Designing a minibinder against a methylated-DNA--[protein]-cysteine S-methyltransferase

The target is methylated-DNA--[protein]-cysteine S-methyltransferase from Selenomonadaceae.

Target sequence: MKKGFFYQTALGTFYIAEEYAAITDMKFVTATIENEDEIVETLLIREAFMQLKEYLNGLRQLFTLPLRPQGTVFQNEVWQILKTIPYGETRSYGQIATAICNPHASQAVAMANNKNPILFYIPSHRLIAANGSLNGYTGGAAMKKYLLEFEQLHKNK

Starting binder sequence: MVDEEIEELRELKRKSGELEDEVYRYAKKNGKMEEFNEIQINFFQIDEFLEEEIRKLFEARRKQ

Predicted structure:
Amino acid sequence: MKKGFFYQTALGTFYIAEEYAAITDMKFVTATIENEDEIVETLLIREAFMQLKEYLNGLRQLFTLPLRPQGTVFQNEVWQILKTIPYGETRSYGQIATAICNPHASQAVAMANNKNPILFYIPSHRLIAANGSLNGYTGGAAMKKYLLEFEQLHKNK
Amino acid sequence: MVDEEIEELRELKRKSGELEDEVYRYAKKNGKMEEFNEIQINFFQIDEFLEEEIRKLFEARRKQ
């Protein structure tokens, strides 16, 4: 059974969950969380939140906890490549499609990016349209812009 | 208490994801990725429909 806990942050309320000793979810609480998870702050969840706080304060650029994002094989291939985008950098949907050896899959990459269950740890905010559009982020375009500018500010630390 | 209607919808989501994975593996193995890319939107649409139905059930029951 998944275990999860809620946290307040400067960006809003987050939900962090784990199963089988790996983080499965880190997401904004903007609507009802439709699950039957046990609500408990495990040691892993607490560490995940501490790393999130360090990131949000500009003190962390890399996350070190094990992840178990639940999704299709294709989605997991996309999410794995997203994890390779360095702090303060961006990639286009087409670049990710090429990296998974499916260069015509830019739309499907964008859809997989929007289904990212573990925000920040899987840096879906670093994936943008080739024209610079910030569409397709769960926190909205304003949040995505904020995170990209925030990372630019802190990338040389 | 388990909500049987919600669990039925969750099982449909799981089955749809499993089918997508099997079709994806077939397409990748047999050089059919362009064909798969064209149908992949349908799996997305099925998933979005099921997620919305689950959300509606949670919302309706929360207001009880």

All structures and outcomes here are computed predictions that no experiment has verified.

Problem 1. What does E34S+E48Y, in the binder's second helix, do to the starting design?

Solution. Predicted binding is reduced, so the starting design remains the current lead. Binder Glu48 forms a salt bridge with target Lys115, whereas the neutral Tyr48 finds no lasting partner. Binder Glu34 only grazes target His104, and Ser34 makes no steady contact. The lost charge pair is the likelier cause, though the mutations are not tested separately.

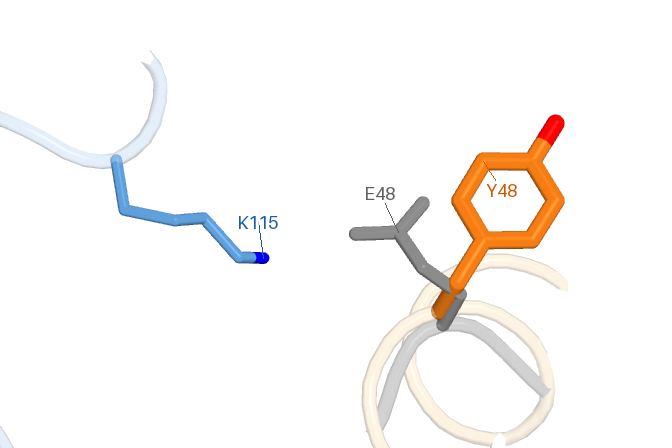
E48Y beside target Lys115, with the old side chain in gray, the new one in orange and the target's residues in blue. Only one of the repeated predictions is pictured each time, with dashes for its possible hydrogen bonds; the text goes by what most predictions agree on, which may be fewer bonds.

Problem 2. How does Y24H+Q40Y, with a mutation in each helix, compare with the current lead?

Solution. It comes out ahead in the prediction, and both mutations are carried forward. Binder His24 keeps Tyr24's contacts with target Val73 and Phe74 and its hydrogen bond to Glu77, though it no longer rests against Glu77. Binder Gln40 touches target Phe74, while Tyr40 also reaches Ala108, suggesting that a ring covers this nonpolar patch better. Elsewhere, binder Glu20 and Glu34 gain hydrogen bonds to target Thr72 and His104 respectively, and binder Met33 meets target Asn102. Neither mutation can be credited alone.

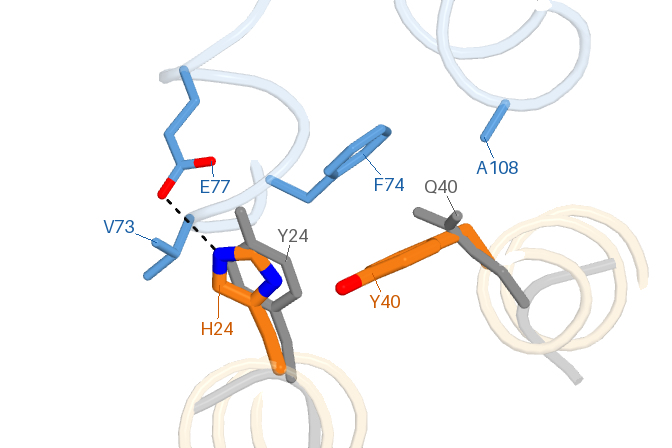
Y24H+Q40Y with target Val73, Phe74, Glu77 and Ala108.

Problem 3. What happens when E20Y puts an aromatic ring into the first helix?

Solution. It is predicted to destabilize the complex severely and is dropped. Binder Glu20 lies against target Thr72 and hydrogen-bonds to it. With Tyr20, the binder cannot be placed reliably on the target. The bulky ring may be unable to reproduce the fit of the flexible glutamate.

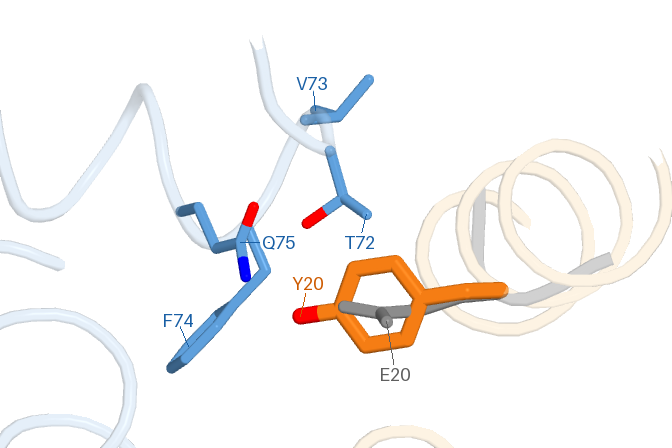
E20Y laid onto the earlier design's pose, with target Thr72, Val73, Phe74 and Gln75.

Problem 4. Does M33T, a shorter side chain in the second helix, make a difference?

Solution. Predicted binding is essentially unchanged, and Met33 stays. The binder's methionine leans on target Asn102, which threonine only brushes. This contact between a nonpolar side chain and a polar loop residue appears to contribute little.

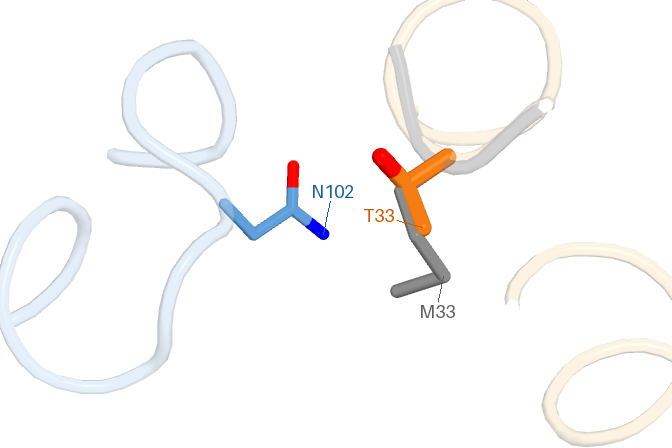
M33T beside target Asn102.

Problem 5. How does the binder fare with F58N+E59K, toward the end of the second helix?

Solution. It comes out about level in the prediction, and neither mutation is kept. Binder Asn58 touches target Glu34 as Phe58 does, so a ring seems unnecessary against this charged loop residue. Binder Glu59 has only a marginal contact with the same residue, and Lys59 forms no lasting interaction despite its complementary charge.

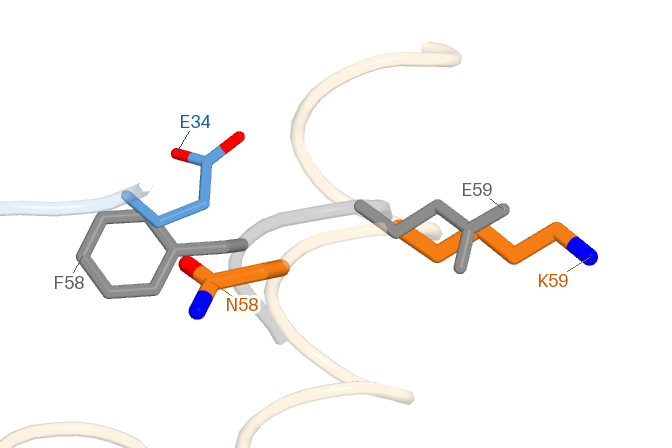
F58N+E59K beside target Glu34.

Problem 6. What is the effect of E34Q+F58Y, both in the second helix?

Solution. The pair leaves predicted binding about the same and is not adopted. Binder Gln34 stays against target His104 but lacks the glutamate's hydrogen bond. Binder Tyr58 retains the contact with target Glu34 and adds a hydrogen bond to target Glu36, which loses its salt bridge with binder Arg10. Binder His24 also settles against target Glu77. These gains and losses may cancel, or each may matter little.

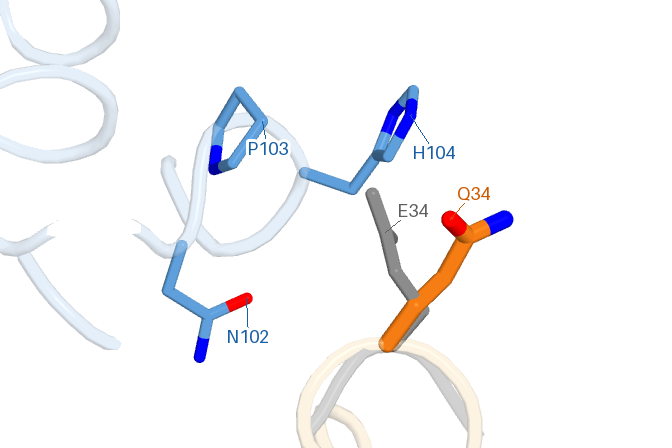
E34Q with target Asn102, Pro103 and His104.

Problem 7. What follows from N37G+E48F in the second helix?

Solution. These mutations are predicted to diminish binding and are discarded. Binder Asn37 hydrogen-bonds to target Asn102 and sits against Ala105, while Gly37 merely skims that region. Binder Phe48 gives up the salt bridge to target Lys115 and gains no steady contact. Either loss could be responsible, as could glycine's tendency to loosen helices.

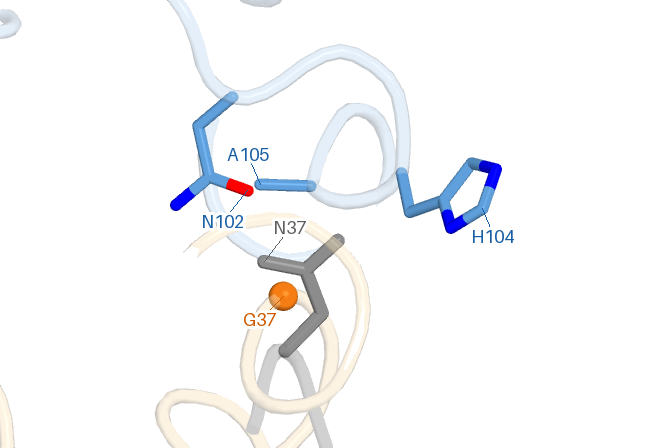
N37G with target Asn102, His104 and Ala105.

Problem 8. How does the design respond to E20P in the first helix?

Solution. Predicted binding is sharply reduced, so Glu20 stays. The variant has no dependable modelled placement. Proline cannot supply glutamate's hydrogen bond to target Thr72, and it tends to distort helices. Tyrosine also fares badly here, so losing the glutamate probably matters in itself.

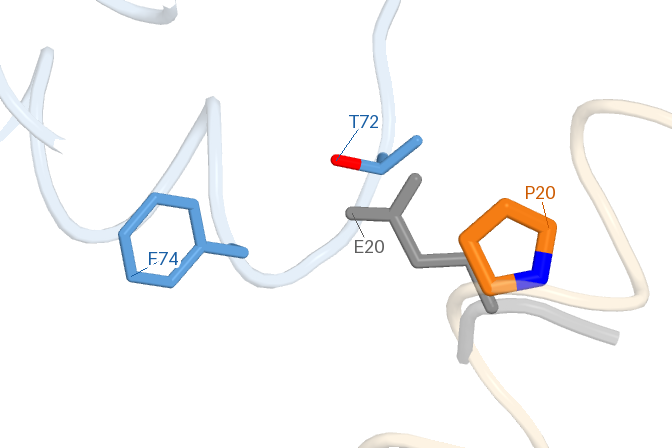
E20P with target Thr72 and Phe74.

Problem 9. Where does E48Y+F58L, in the second helix, stand against the current lead?

Solution. It comes out behind in the prediction and is set aside. Binder Leu58 preserves Phe58's contact with target Glu34, but Tyr48 again forfeits the salt bridge to target Lys115. Rounds 1, 7 and 9 all replace binder Glu48 with an aromatic residue and all fall behind. That points to a need for negative charge here, although another mutation is present each time.

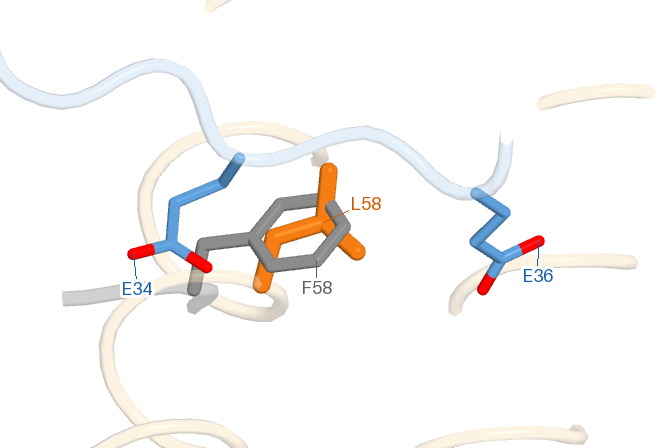
F58L with target Glu34 and Glu36.

Problem 10. What does R62H do near the binder's C-terminus?

Solution. There is no appreciable change in predicted binding, and Arg62 is retained. The binder's arginine forms a salt bridge with target Glu34, while the shorter, mostly neutral histidine has no stable contact. A charge pair between a helix end and a loop may be too mobile or exposed to be worth much.

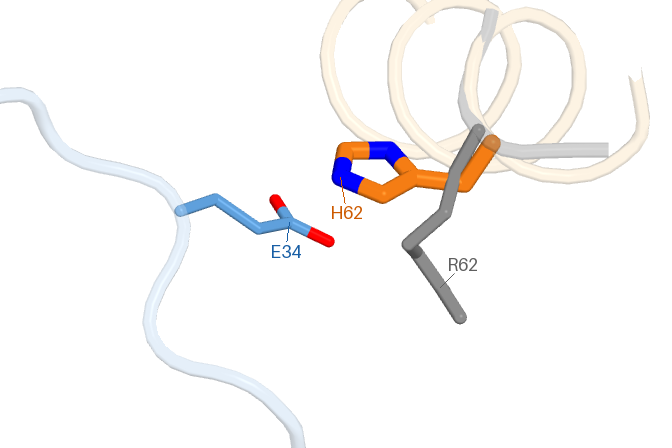
R62H beside target Glu34.

Problem 11. What comes of N37D, which turns an amide in the second helix into an acid?

Solution. Predicted binding is roughly unchanged, so Asn37 stays. Binder Asp37 trades the hydrogen bond to target Asn102 for bonds to the backbone of Ser106, Gln107 and Ala108, and touches His104, Ala105 and Gln107. A carboxylate suits the free backbone NH groups at the start of a helix like this one. Binder Phe36 also reaches target Phe74, and binder Tyr40 gains a hydrogen bond to target Gln75 and contact with Met111. However, binder Asp21 loses contact with target Thr72, and binder His24 loses both target Val73 and its hydrogen bond to Glu77. The exchange appears to be even.

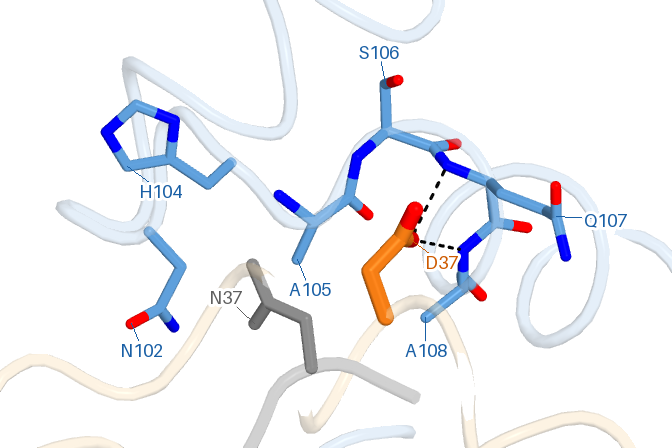
N37D with target Asn102, His104, Ala105, Ser106, Gln107 and Ala108.

Problem 12. How does I46V, which trims a nonpolar side chain in the second helix, affect the design?

Solution. It is predicted to boost binding and joins Y24H+Q40Y in the current lead. Neither Ile46 nor Val46 of the binder has steady contact with the target, so the effect is presumably indirect, perhaps a shift in how the helices sit. Binder Phe36 now meets target Phe74, while binder Tyr40 hydrogen-bonds to target Gln75 and touches Met111. Binder His24 lets go of target Val73 and Glu77, and binder Glu34 loses its hydrogen bond to target His104. A similar rearrangement brings no benefit in round 11, so these contacts are at most a partial explanation.

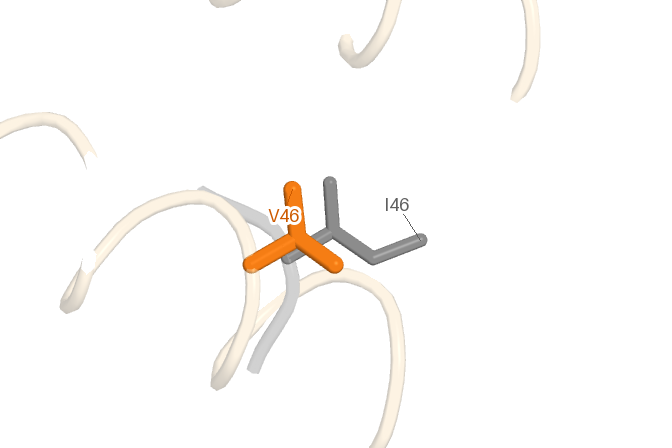
I46V, with no target residue close enough to be drawn.

Problem 13. What is the result of K32P, early in the second helix?

Solution. The mutation is predicted to destabilize the complex and is not kept. Neither lysine nor proline engages the target here, yet much of the previous rearrangement reverses. Binder Phe36 leaves target Phe74, and binder Tyr40 loses its hydrogen bond to target Gln75 and its contact with Met111. Binder His24 regains target Val73 and Glu77. Proline's rigid backbone may change how the helix is presented.

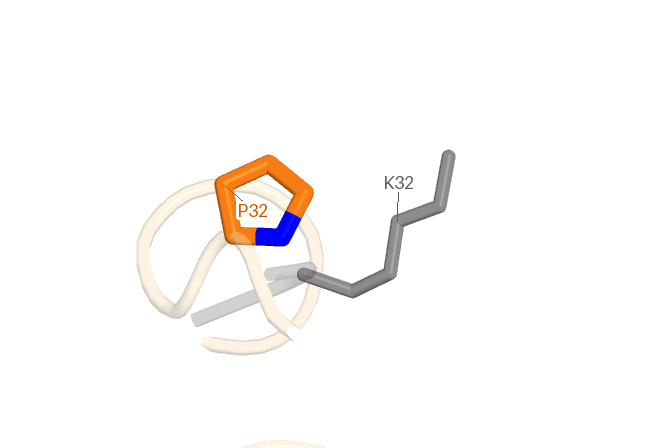
K32P, with no target residue near enough to show.

Problem 14. What happens when E20D+D21E swaps neighboring acids in the first helix?

Solution. The variant comes out far behind in the prediction and is rejected. In the current lead, binder Glu20 hydrogen-bonds to target Thr72, while binder Asp21 nestles against target Thr72 and Val73 and bonds to the Val73 backbone. After the swap, no trustworthy binding arrangement emerges. Charge is conserved, so side-chain length probably matters at one or both positions.

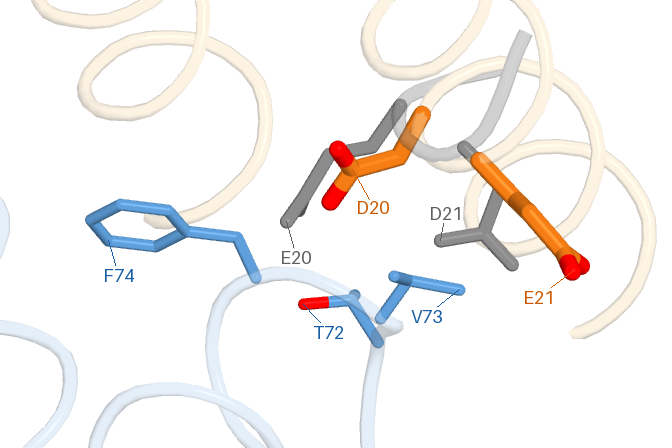
E20D+D21E with target Thr72, Val73 and Phe74.

Problem 15. Does K63R, an exchange of basic residues near the C-terminus, change anything?

Solution. Predicted binding is reduced, and Lys63 stays. Neither side chain holds a contact with the target. As in round 13, binder His24 recovers target Val73 and Glu77, while binder Phe36 and Tyr40 lose what they gain in round 12. That shift may account for the result, but the contacts do not explain why this mutation would cause it.

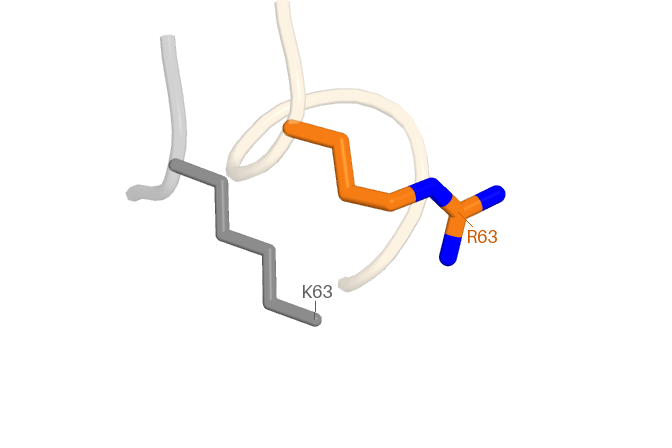
K63R, with no target residue within drawing range.

Problem 16. What does Y40F, which removes a hydroxyl group in the second helix, do to the design?

Solution. It is predicted to diminish binding greatly, so Tyr40 is kept. Binder Phe40 still touches target Phe74, Gln75 and Ala108, but the hydrogen bond to Gln75 and the contact with Met111 are gone. New packing between binder Arg62 and target Thr32 does not compensate. This round isolates the hydroxyl, which probably both bonds to the target and holds the ring in position.

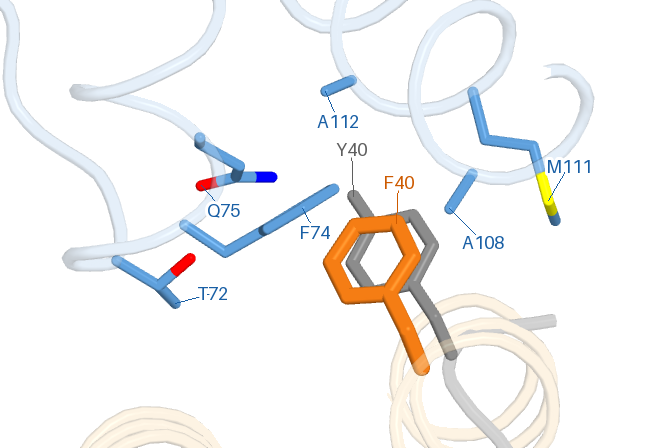
Y40F with target Thr72, Phe74, Gln75, Ala108, Met111 and Ala112.

The best design overall is Y24H+Q40Y+I46V, with improved predicted binding over the start and a confidently modelled interface.

Final binder sequence: MVDEEIEELRELKRKSGELEDEVHRYAKKNGKMEEFNEIYINFFQVDEFLEEEIRKLFEARRKQ

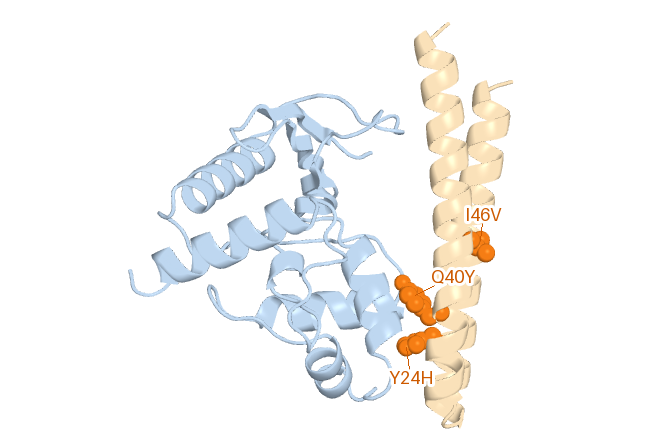
The whole final complex, with the target in pale blue, the binder in pale orange and the side chains that differ from the start as orange spheres.

Against this target, the predictions favor a tyrosine at binder position 40, with its ring against target Phe74, Ala108 and Met111 and its hydroxyl bonded to Gln75. Binder His24, Phe36, Ile41 and Phe44 also cover this patch, though their individual contributions are untested. The predictions likewise favor binder Glu20 and Asp21, in that order, at target Thr72 and Val73, and apparently an acid at position 48, which joins binder Asp47 and Glu51 around target Lys115. Away from the interface, valine is preferred to isoleucine at binder position 46.

Binder positions 33, 58, 59 and 62 appear more tolerant, and position 37 accepts asparagine or aspartate. The changes to avoid are replacing binder Glu20, removing the Tyr40 hydroxyl, putting an aromatic residue at position 48 and introducing proline into the helices. Even a conservative mutation with no target contact, such as K63R, can reduce predicted binding.